# Mutating a nanobody against a putative acetyltransferase

The target was a putative acetyltransferase from Gammaproteobacteria.

Target sequence: MYLLTNDEMAFGFIVGVGNTANRNKHCMSLVIGLLQAVTGQGFGKELVNKLEGWAISHGYSRLELTVMQHNERAKRLYESCGFEVEGLKRHSLVVDGEYVNELYMSKLLTA

Starting nanobody, numbered sequentially along the chain: QVQLVESGGSLVQPGGSLRLSCAASGRTDGILAMGWFRQAPGKEREFVAAINFVDGTINYADSAKGRFTLSRDNTKNTVYLQMNSLKPDDTAVYYCAAMALFLRGGRYEILGYWGQGTQVTVSS

Predicted starting complex, target first:
């Protein structure tokens, strides 16, 4: 597991979760969080870009994540960073008593 | 799942000093960062300072550099903001904030938390 820091103007965080098995050690799963009271637009994109650079330099060739299907802001963020939707994970969460779908998203990394 | 409790806010004269503390409780083993924001009357909440728990990096807003010092008690999930050379413009409610990583049902999530705030008033 590798952790990256927020920038000096905003309170946000990105984490890359690596794998140890030979068959999937090239994949890194992303988790991002932003403290919503901070007014910096584009901060999420900067965090993703920093983690991507780190991942390439450490031999990763695939980034992956899931996002709630209705979270259009996060989906657009990841698409702006070059992620593509790979599938729909149906009823994978219960939020406030309701079933919620997730999207599988990934980015293939090339040097 | 993380509770933040601030303390140390007070009335102080210009040029004075205060030390704010913020203690985290609950599920604290996943905390990635803690820090301080402030909100003056009629203004937006603004960043003051934060420490990255992973690499120890400390970041300050320009308004805090040289006057405020953020530190961490390594044996506790407690951070301190030492505020020196206080000015009337430093008058605000100071909020503690934290970011924490959790594993839930095989999925990682990063969540943000706020304290309830502590009032700092700098006035003659």
């Amino acid at each position: 597991m590798y952790l990256l820091t927020n920038d000096e103007m905003a309170f946000g965080f990105i984490v890359g979760v690596g794998n140890t098995a030979n068959r999937n050690k090239h994949c890194m799963s992303l988790v991002i969080g932003l403290l919503q009271a901070v007014t910096g637009q584009g901060f999420g994109k900067e965090l993703v870009n920093k983690l991507e650079g780190w991942a390439i330099s450490h031999g990763y060739s695939r980034l992956e994540l899931t996002v709630m299907q209705h979270n259009e802001r996060a989906k657009r963020l990841y698409e702006s960073c070059g992620f593509e939707v790979e599938g729909l994970k149906r009823h994978s969460l219960v939020v406030d008593g309701e079933y919620v779908n997730e999207l599988y998203m990934s980015k293939l990394l090339t040097a | 799942q993380v509770q933040l409790v601030e303390s140390g806010g007070s009335l102080v004269q210009p040029g004075g000093s205060l030390r704010l503390s913020c203690a985290a409780s609950g599920r604290t083993d996943g905390i990635l960062a803690m820090g301080w924001f402030r909100q003056a009357p009629g203004k937006e909440r603004e960043f003051v300072a934060a420490i990255n728990f992973v690499d120890g990096t400390i970041n300050y807003a320009d308004s805090a550099k040289g006057r405020f010092t953020l530190s961490r008690d390594n044996t506790k999930n407690t951070v301190y903001l030492q505020m020196n050379s206080l000015k009337p413009d430093d008058t605000a409610v100071y909020y503690c904030a934290a970011m924490a990583l959790f594993l839930r049902g095989g999925r990682y999530e990063i969540l943000g938390y706020w304290g309830q705030g502590t009032q700092v008033t700098v006035s003659s």

Every structure and outcome here came from computational prediction, not measurement.

## Round 1: Asp55Leu

The binder carrying Asp55Leu, in CDR2, was predicted to outperform the starting design by a wide margin and became the running best. The aspartate had made no lasting contact, whereas leucine lay against target Thr5 and Asp7. Binder Asn52 also gained target Ala10, and binder Val54 gained target Phe13. Adding packing while removing a negative charge near target Asp7 probably helped.

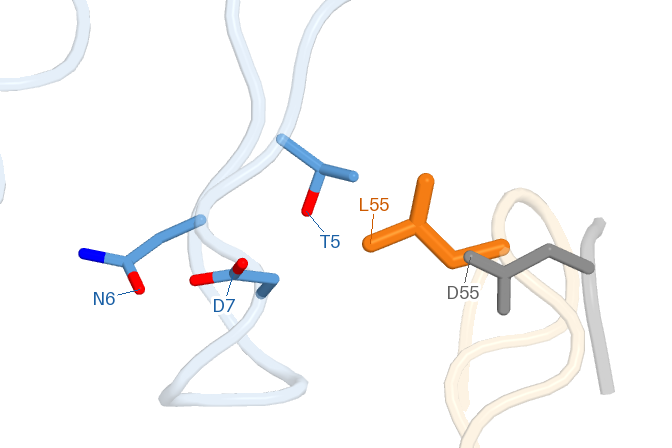
Asp55Leu near target Thr5, Asn6 and Asp7, with the old binder overlaid on the new pose, the old side chain gray, the new one orange and target residues blue. Here and below, any dashes link polar atoms that lie close in one sampled model; only those that persist from model to model count as bonds in the text.

## Round 2: Ala50Gly

Where Ala50Gly was made in CDR2, predicted affinity was roughly preserved, and the running best kept alanine. Its methyl group had rested on target Phe11, while glycine only grazed Ala10 and Phe11. That small contact apparently contributed little.

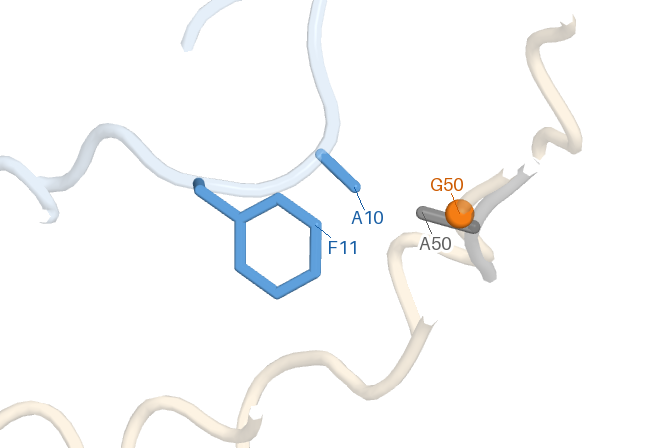
Ala50Gly beside target Ala10 and Phe11.

## Round 3: Asn52Val

The outcome of Asn52Val, in CDR2, was a large loss of predicted binding. Asparagine had hydrogen-bonded to target Thr5 and touched Ala10 and Phe13. Valine, with no polar side-chain group, kept only Phe13. Binder Val54 and Leu55 also lost contacts, suggesting that the amide helped position the whole loop.

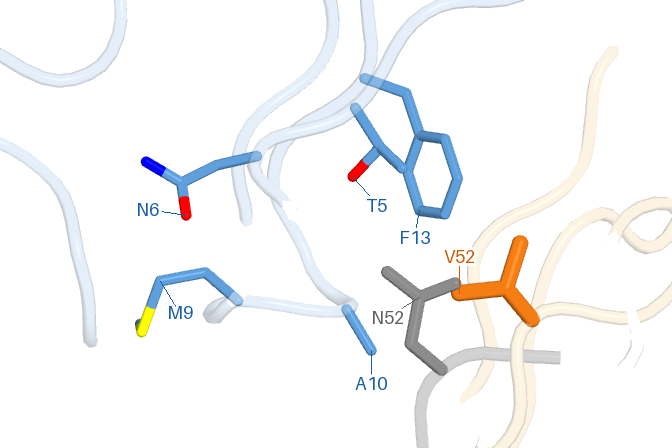
Asn52Val among target Thr5, Asn6, Met9, Ala10 and Phe13.

## Round 4: Leu55Phe

Against the running best, Leu55Phe lost on predicted binding. The ring kept target Thr5 but gave up Asp7, and binder Asn52 and Val54 both came away from target Phe13. Being hydrophobic was apparently not enough here, and the bulkier, flat side chain may have displaced its CDR2 neighbours.

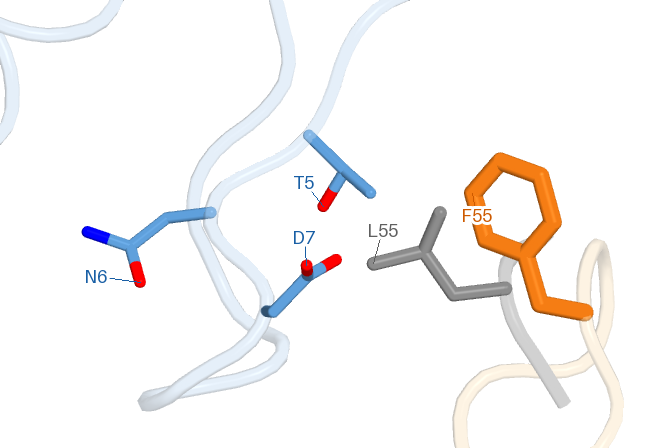
Leu55Phe beside target Thr5, Asn6 and Asp7.

## Round 5: Leu32Ile

With Leu32Ile, in CDR1, modelled binding held about level, and leucine stayed. Leucine had touched target Leu3 and Phe13, while isoleucine reached only Phe13. Elsewhere, contact with target Ala10 passed from binder Asn52 to binder Phe47. Either aliphatic shape seemed adequate for covering the aromatic ring.

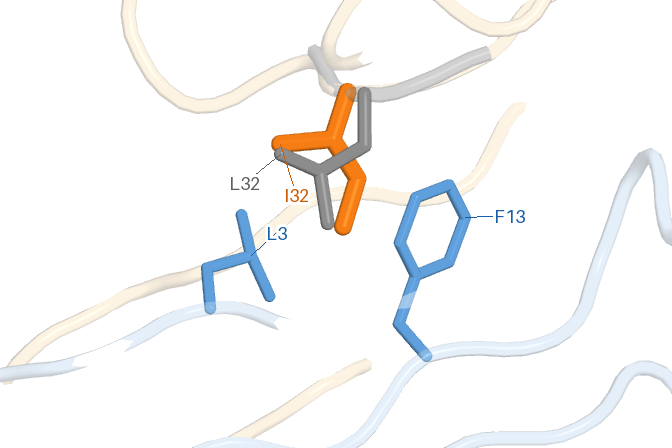
Leu32Ile next to target Leu3 and Phe13.

## Round 6: Asn52Asp

The binder carrying Asn52Asp fell far short of the running best in predicted binding. It could not be placed reliably on the target, so its contacts were unknown. Aspartate resembles asparagine in shape but trades a hydrogen-bond donor for a negative charge, which may have been costly near the target's acidic Asp7 and Glu8.

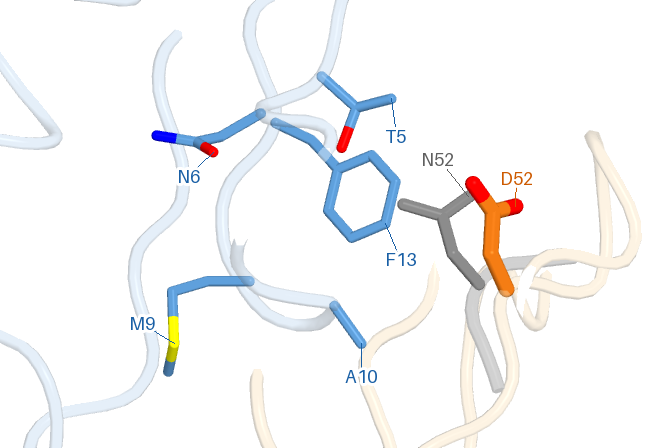
Asn52Asp overlaid on the earlier design's pose, with target Thr5, Asn6, Met9, Ala10 and Phe13.

## Round 7: Leu101Asn

When Leu101Asn was made in CDR3, predicted affinity dropped sharply. Leucine had sat against target Met1 and Val15, and the variant gave no trustworthy arrangement to compare. A polar amide would plausibly be a poor partner for those greasy side chains.

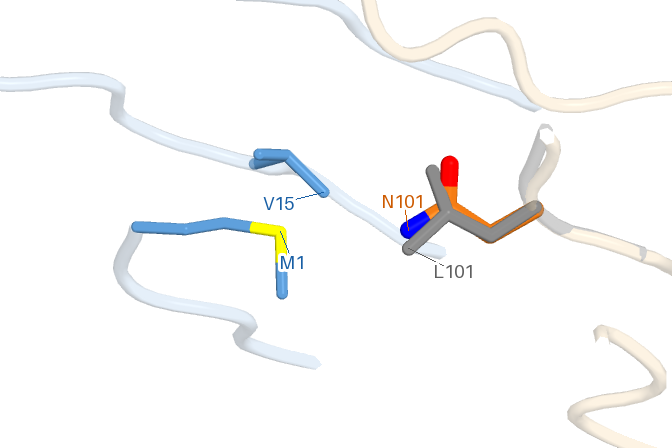
Leu101Asn superimposed on the earlier design's pose, with target Met1 and Val15.

## Round 8: Ala97Trp

The result of Ala97Trp, at the base of CDR3, was a large loss of computed binding. Tryptophan kept alanine's contact with target Phe11 and added Leu35. However, binder Ala33 and Phe37 both lost target Phe11, and Phe37 also lost target Ala37. The indole probably crowded the space where the target's ring had nestled.

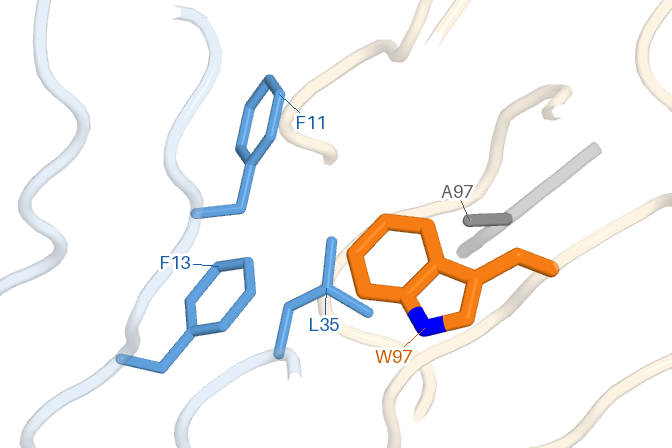
Ala97Trp with target Phe11, Phe13 and Leu35.

## Round 9: Ala33Ser

Against the running best, Ala33Ser in CDR1 won on predicted binding and was carried forward. Alanine had touched target Ala10, Phe11 and Phe13. Serine let go of Phe11, kept the others and hydrogen-bonded to the Ala10 backbone. The hydroxyl likely helped by satisfying a main-chain polar group while adding very little bulk.

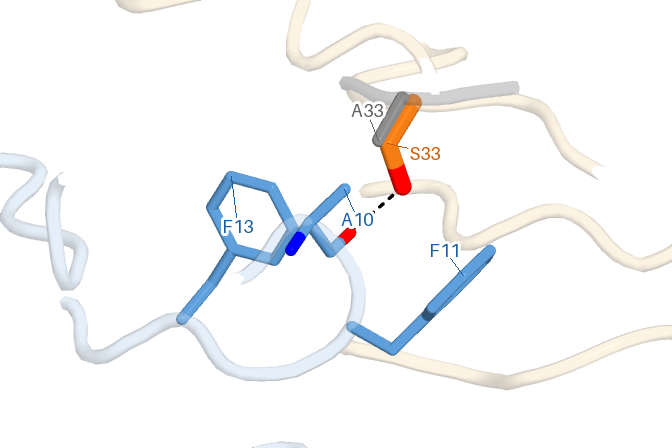
Ala33Ser beside target Ala10, Phe11 and Phe13.

## Round 10: Asn52Met

With Asn52Met, predicted binding worsened. Methionine lay against target Thr5 and Ala10, but the hydrogen bond to Thr5 and the Phe13 contact were gone. As with valine, binder Val54 lost target Leu3 and Phe13, and binder Leu55 lost target Thr5. Nonpolar packing again seemed unable to replace the amide.

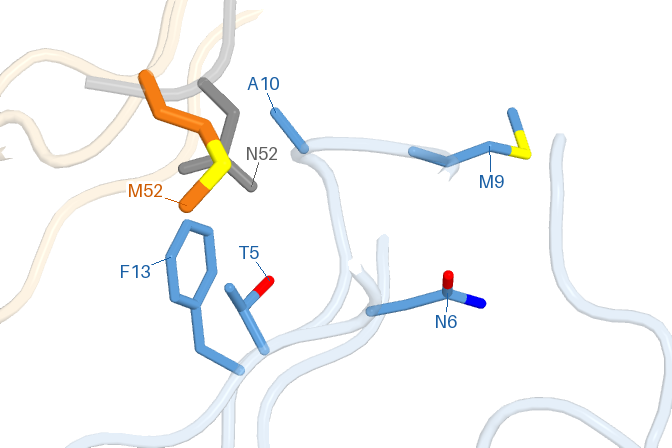
Asn52Met among target Thr5, Asn6, Met9, Ala10 and Phe13.

## Round 11: Leu101Ser

The binder carrying Leu101Ser was predicted to underperform the running best. Serine made no persistent contact where leucine had reached target Met1 and Val15. This fitted a preference for a nonpolar side chain, although the contacts did not explain why serine cost less than asparagine had.

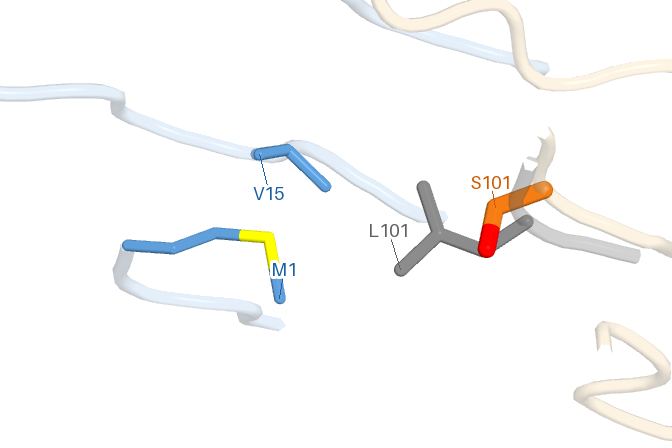
Leu101Ser near target Met1 and Val15.

## Round 12: Leu101Phe

Where Leu101Phe was made, computed affinity fell. Phenylalanine touched target Met1 and Val15 just as leucine had, so the contacts offered no explanation. Taken with the polar substitutions, the result suggested that leucine's size and shape mattered as well as its hydrophobicity.

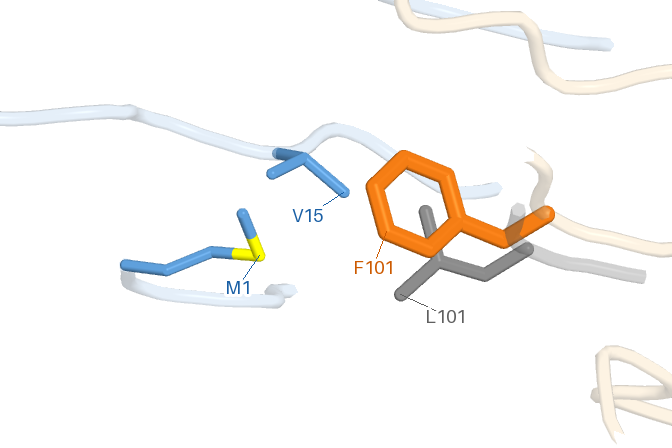
Leu101Phe beside target Met1 and Val15.

## Round 13: Ile110Phe

The outcome of Ile110Phe, in CDR3, was a gain in predicted binding, and the mutation joined the running best. Isoleucine had covered the target strands at Phe13, Ile14, Val15, Val31, Ile32 and Gly33. Phenylalanine kept all of these and reached Leu3, probably filling this broad hydrophobic surface more completely.

Contacts shifted elsewhere too. Binder Leu55 gained target Asn6, binder Thr57 gained target Asp7, and binder Ser33 moved its packing from target Ala10 to Phe11. In exchange, binder Phe47 left target Phe11 and binder Val54 left target Leu3.

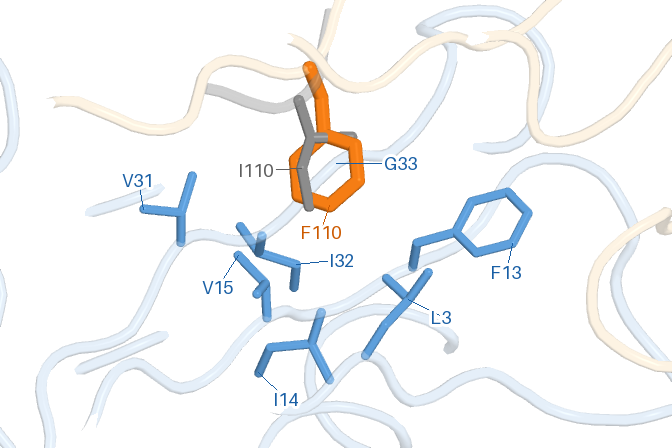
Ile110Phe with target Leu3, Phe13 to Val15 and Val31 to Gly33.

## Round 14: Leu55Phe

Against the running best, now containing Ser33 and Phe110, Leu55Phe again lost on predicted binding. Leucine had spanned target Thr5, Asn6 and Asp7, while phenylalanine touched only Thr5. That threonine also lost its hydrogen bond with binder Asn52 and its contact with binder Val54. In both backgrounds, the ring seemed to unsettle CDR2.

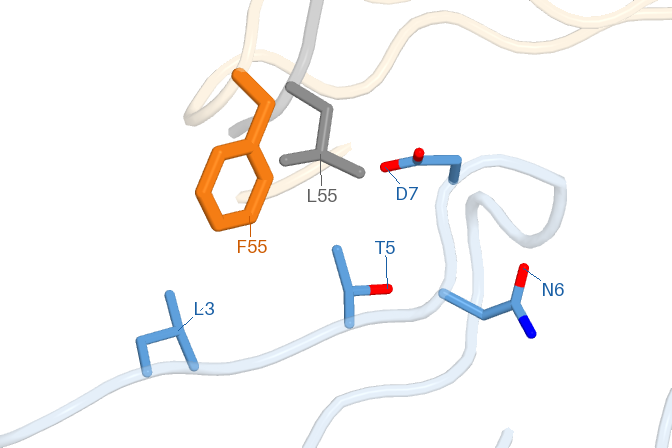
Leu55Phe with target Leu3, Thr5, Asn6 and Asp7.

## Round 15: Tyr108Asp

With Tyr108Asp, in CDR3, modelled binding worsened greatly. Tyrosine had leaned on target Met1 and Val17, whereas aspartate merely brushed Val17 and Val31. Binder Leu55 and Thr57 also lost target Asn6 and Asp7, respectively. The mutation probably paid both for removing the ring and for putting a charge beside nonpolar residues.

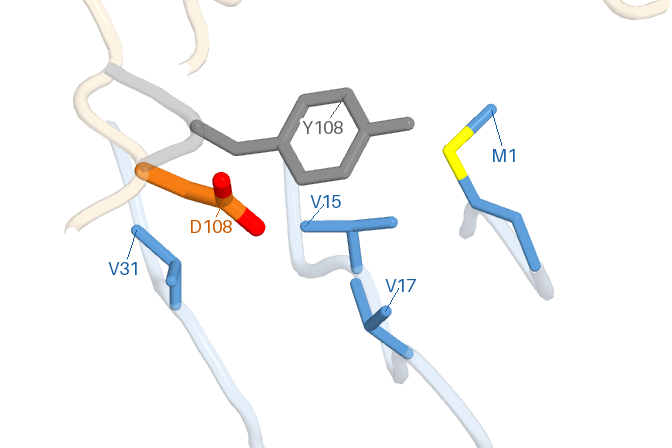
Tyr108Asp near target Met1, Val15, Val17 and Val31.

## Round 16: Gly35Arg

The binder carrying Gly35Arg, at the end of CDR1, trailed far behind the running best in predicted binding. Glycine had only skimmed target Phe11. Arginine reached target Leu35, but binder Ser33 and Phe37 lost target Phe11, and the serine's hydrogen bond to target Ala10 disappeared. Glycine's value likely lay in the room it left for the target's ring.

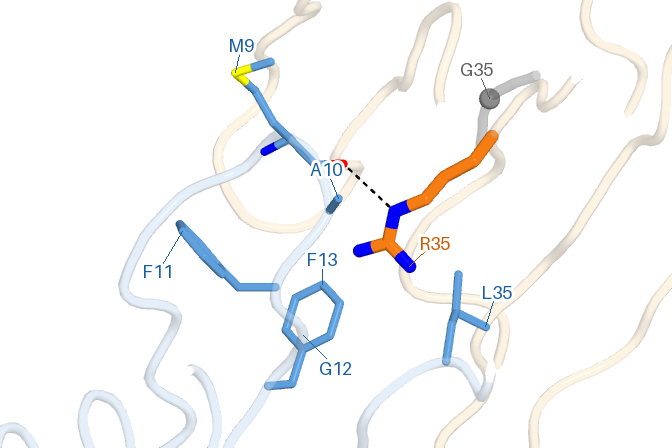
Gly35Arg with target Met9 to Phe13 and Leu35.

## Round 17: Tyr108Trp

When Tyr108Trp was made, predicted affinity declined. Tryptophan held target Met1 but missed Val17, and binder Leu55 and Thr57 again lost target Asn6 and Asp7. Keeping an aromatic ring was less damaging than introducing aspartate, but the larger indole apparently fitted less well than tyrosine.

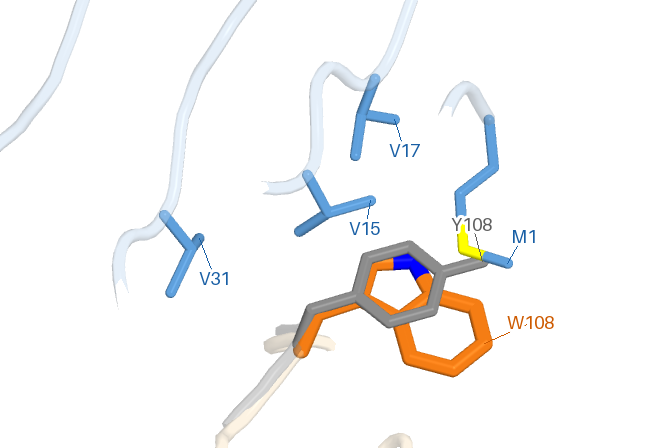
Tyr108Trp near target Met1, Val15, Val17 and Val31.

## Round 18: Phe110Met

The result of Phe110Met was a loss of predicted binding. Methionine kept much of the contact with the target strands but lost Leu3 and Val31. Among other shifts, binder Asn52 lost a hydrogen bond to the backbone of target Met9. Like isoleucine, the slender methionine seemed to cover this surface less well than a flat ring.

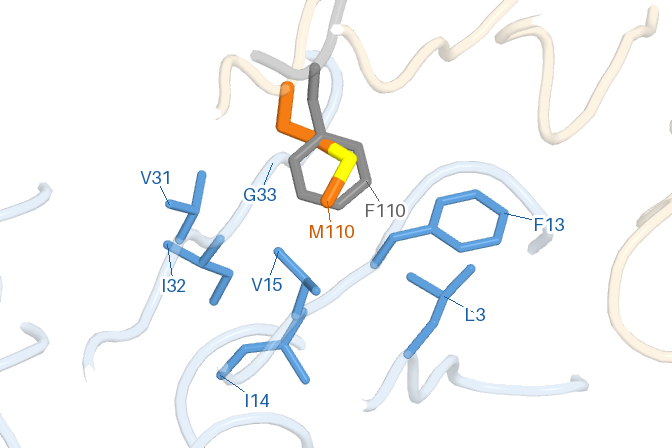
Phe110Met with target Leu3, Phe13 to Val15 and Val31 to Gly33.

## The final design

The best design overall combined Asp55Leu, Ala33Ser and Ile110Phe. It was predicted to bind far better than the starting nanobody, and its interface was modelled with confidence.

Final sequence: QVQLVESGGSLVQPGGSLRLSCAASGRTDGILSMGWFRQAPGKEREFVAAINFVLGTINYADSAKGRFTLSRDNTKNTVYLQMNSLKPDDTAVYYCAAMALFLRGGRYEFLGYWGQGTQVTVSS

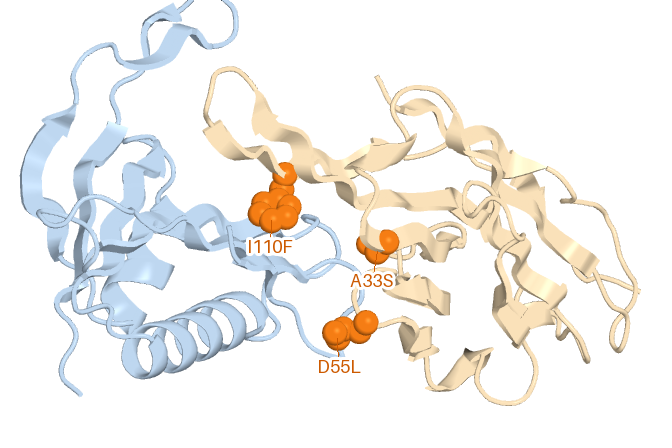
The whole final complex, with the target pale blue, the binder pale orange and the side chains from Ala33Ser, Asp55Leu and Ile110Phe as orange spheres.

## What this target wants from a binder

Over the target's hydrophobic strands and N-terminus, the predictions favored well-fitted nonpolar surfaces from CDR3: Phe110 across the strands and Tyr108 against target Met1 and Val17. Binder Leu101 beat every replacement tried, although it was not among the final model's main contacts. Binder Arg107 formed a salt bridge with target Glu102, but its contribution was never tested.

Along the target loop from Thr5 to Ala10, they favored compact hydrogen-bonding side chains, binder Ser33 and Asn52, together with leucine at 55. Around target Phe11, they favored leaving space with binder Gly35 and Ala97, while binder Phe37 and Met99, neither of them mutated, packed against the ring. Binder positions 32 and 50 tolerated conservative changes without benefit.

The changes to avoid, by these predictions, were bulk at binder positions 35 and 97, loss of the amide at 52, small polar residues at 101, and aspartate at 52, 55 or 108. A larger aromatic side chain helped at 110 but hurt at 55, 101 and 108, so extra size seemed to pay only where it added contact while preserving that residue's existing fit.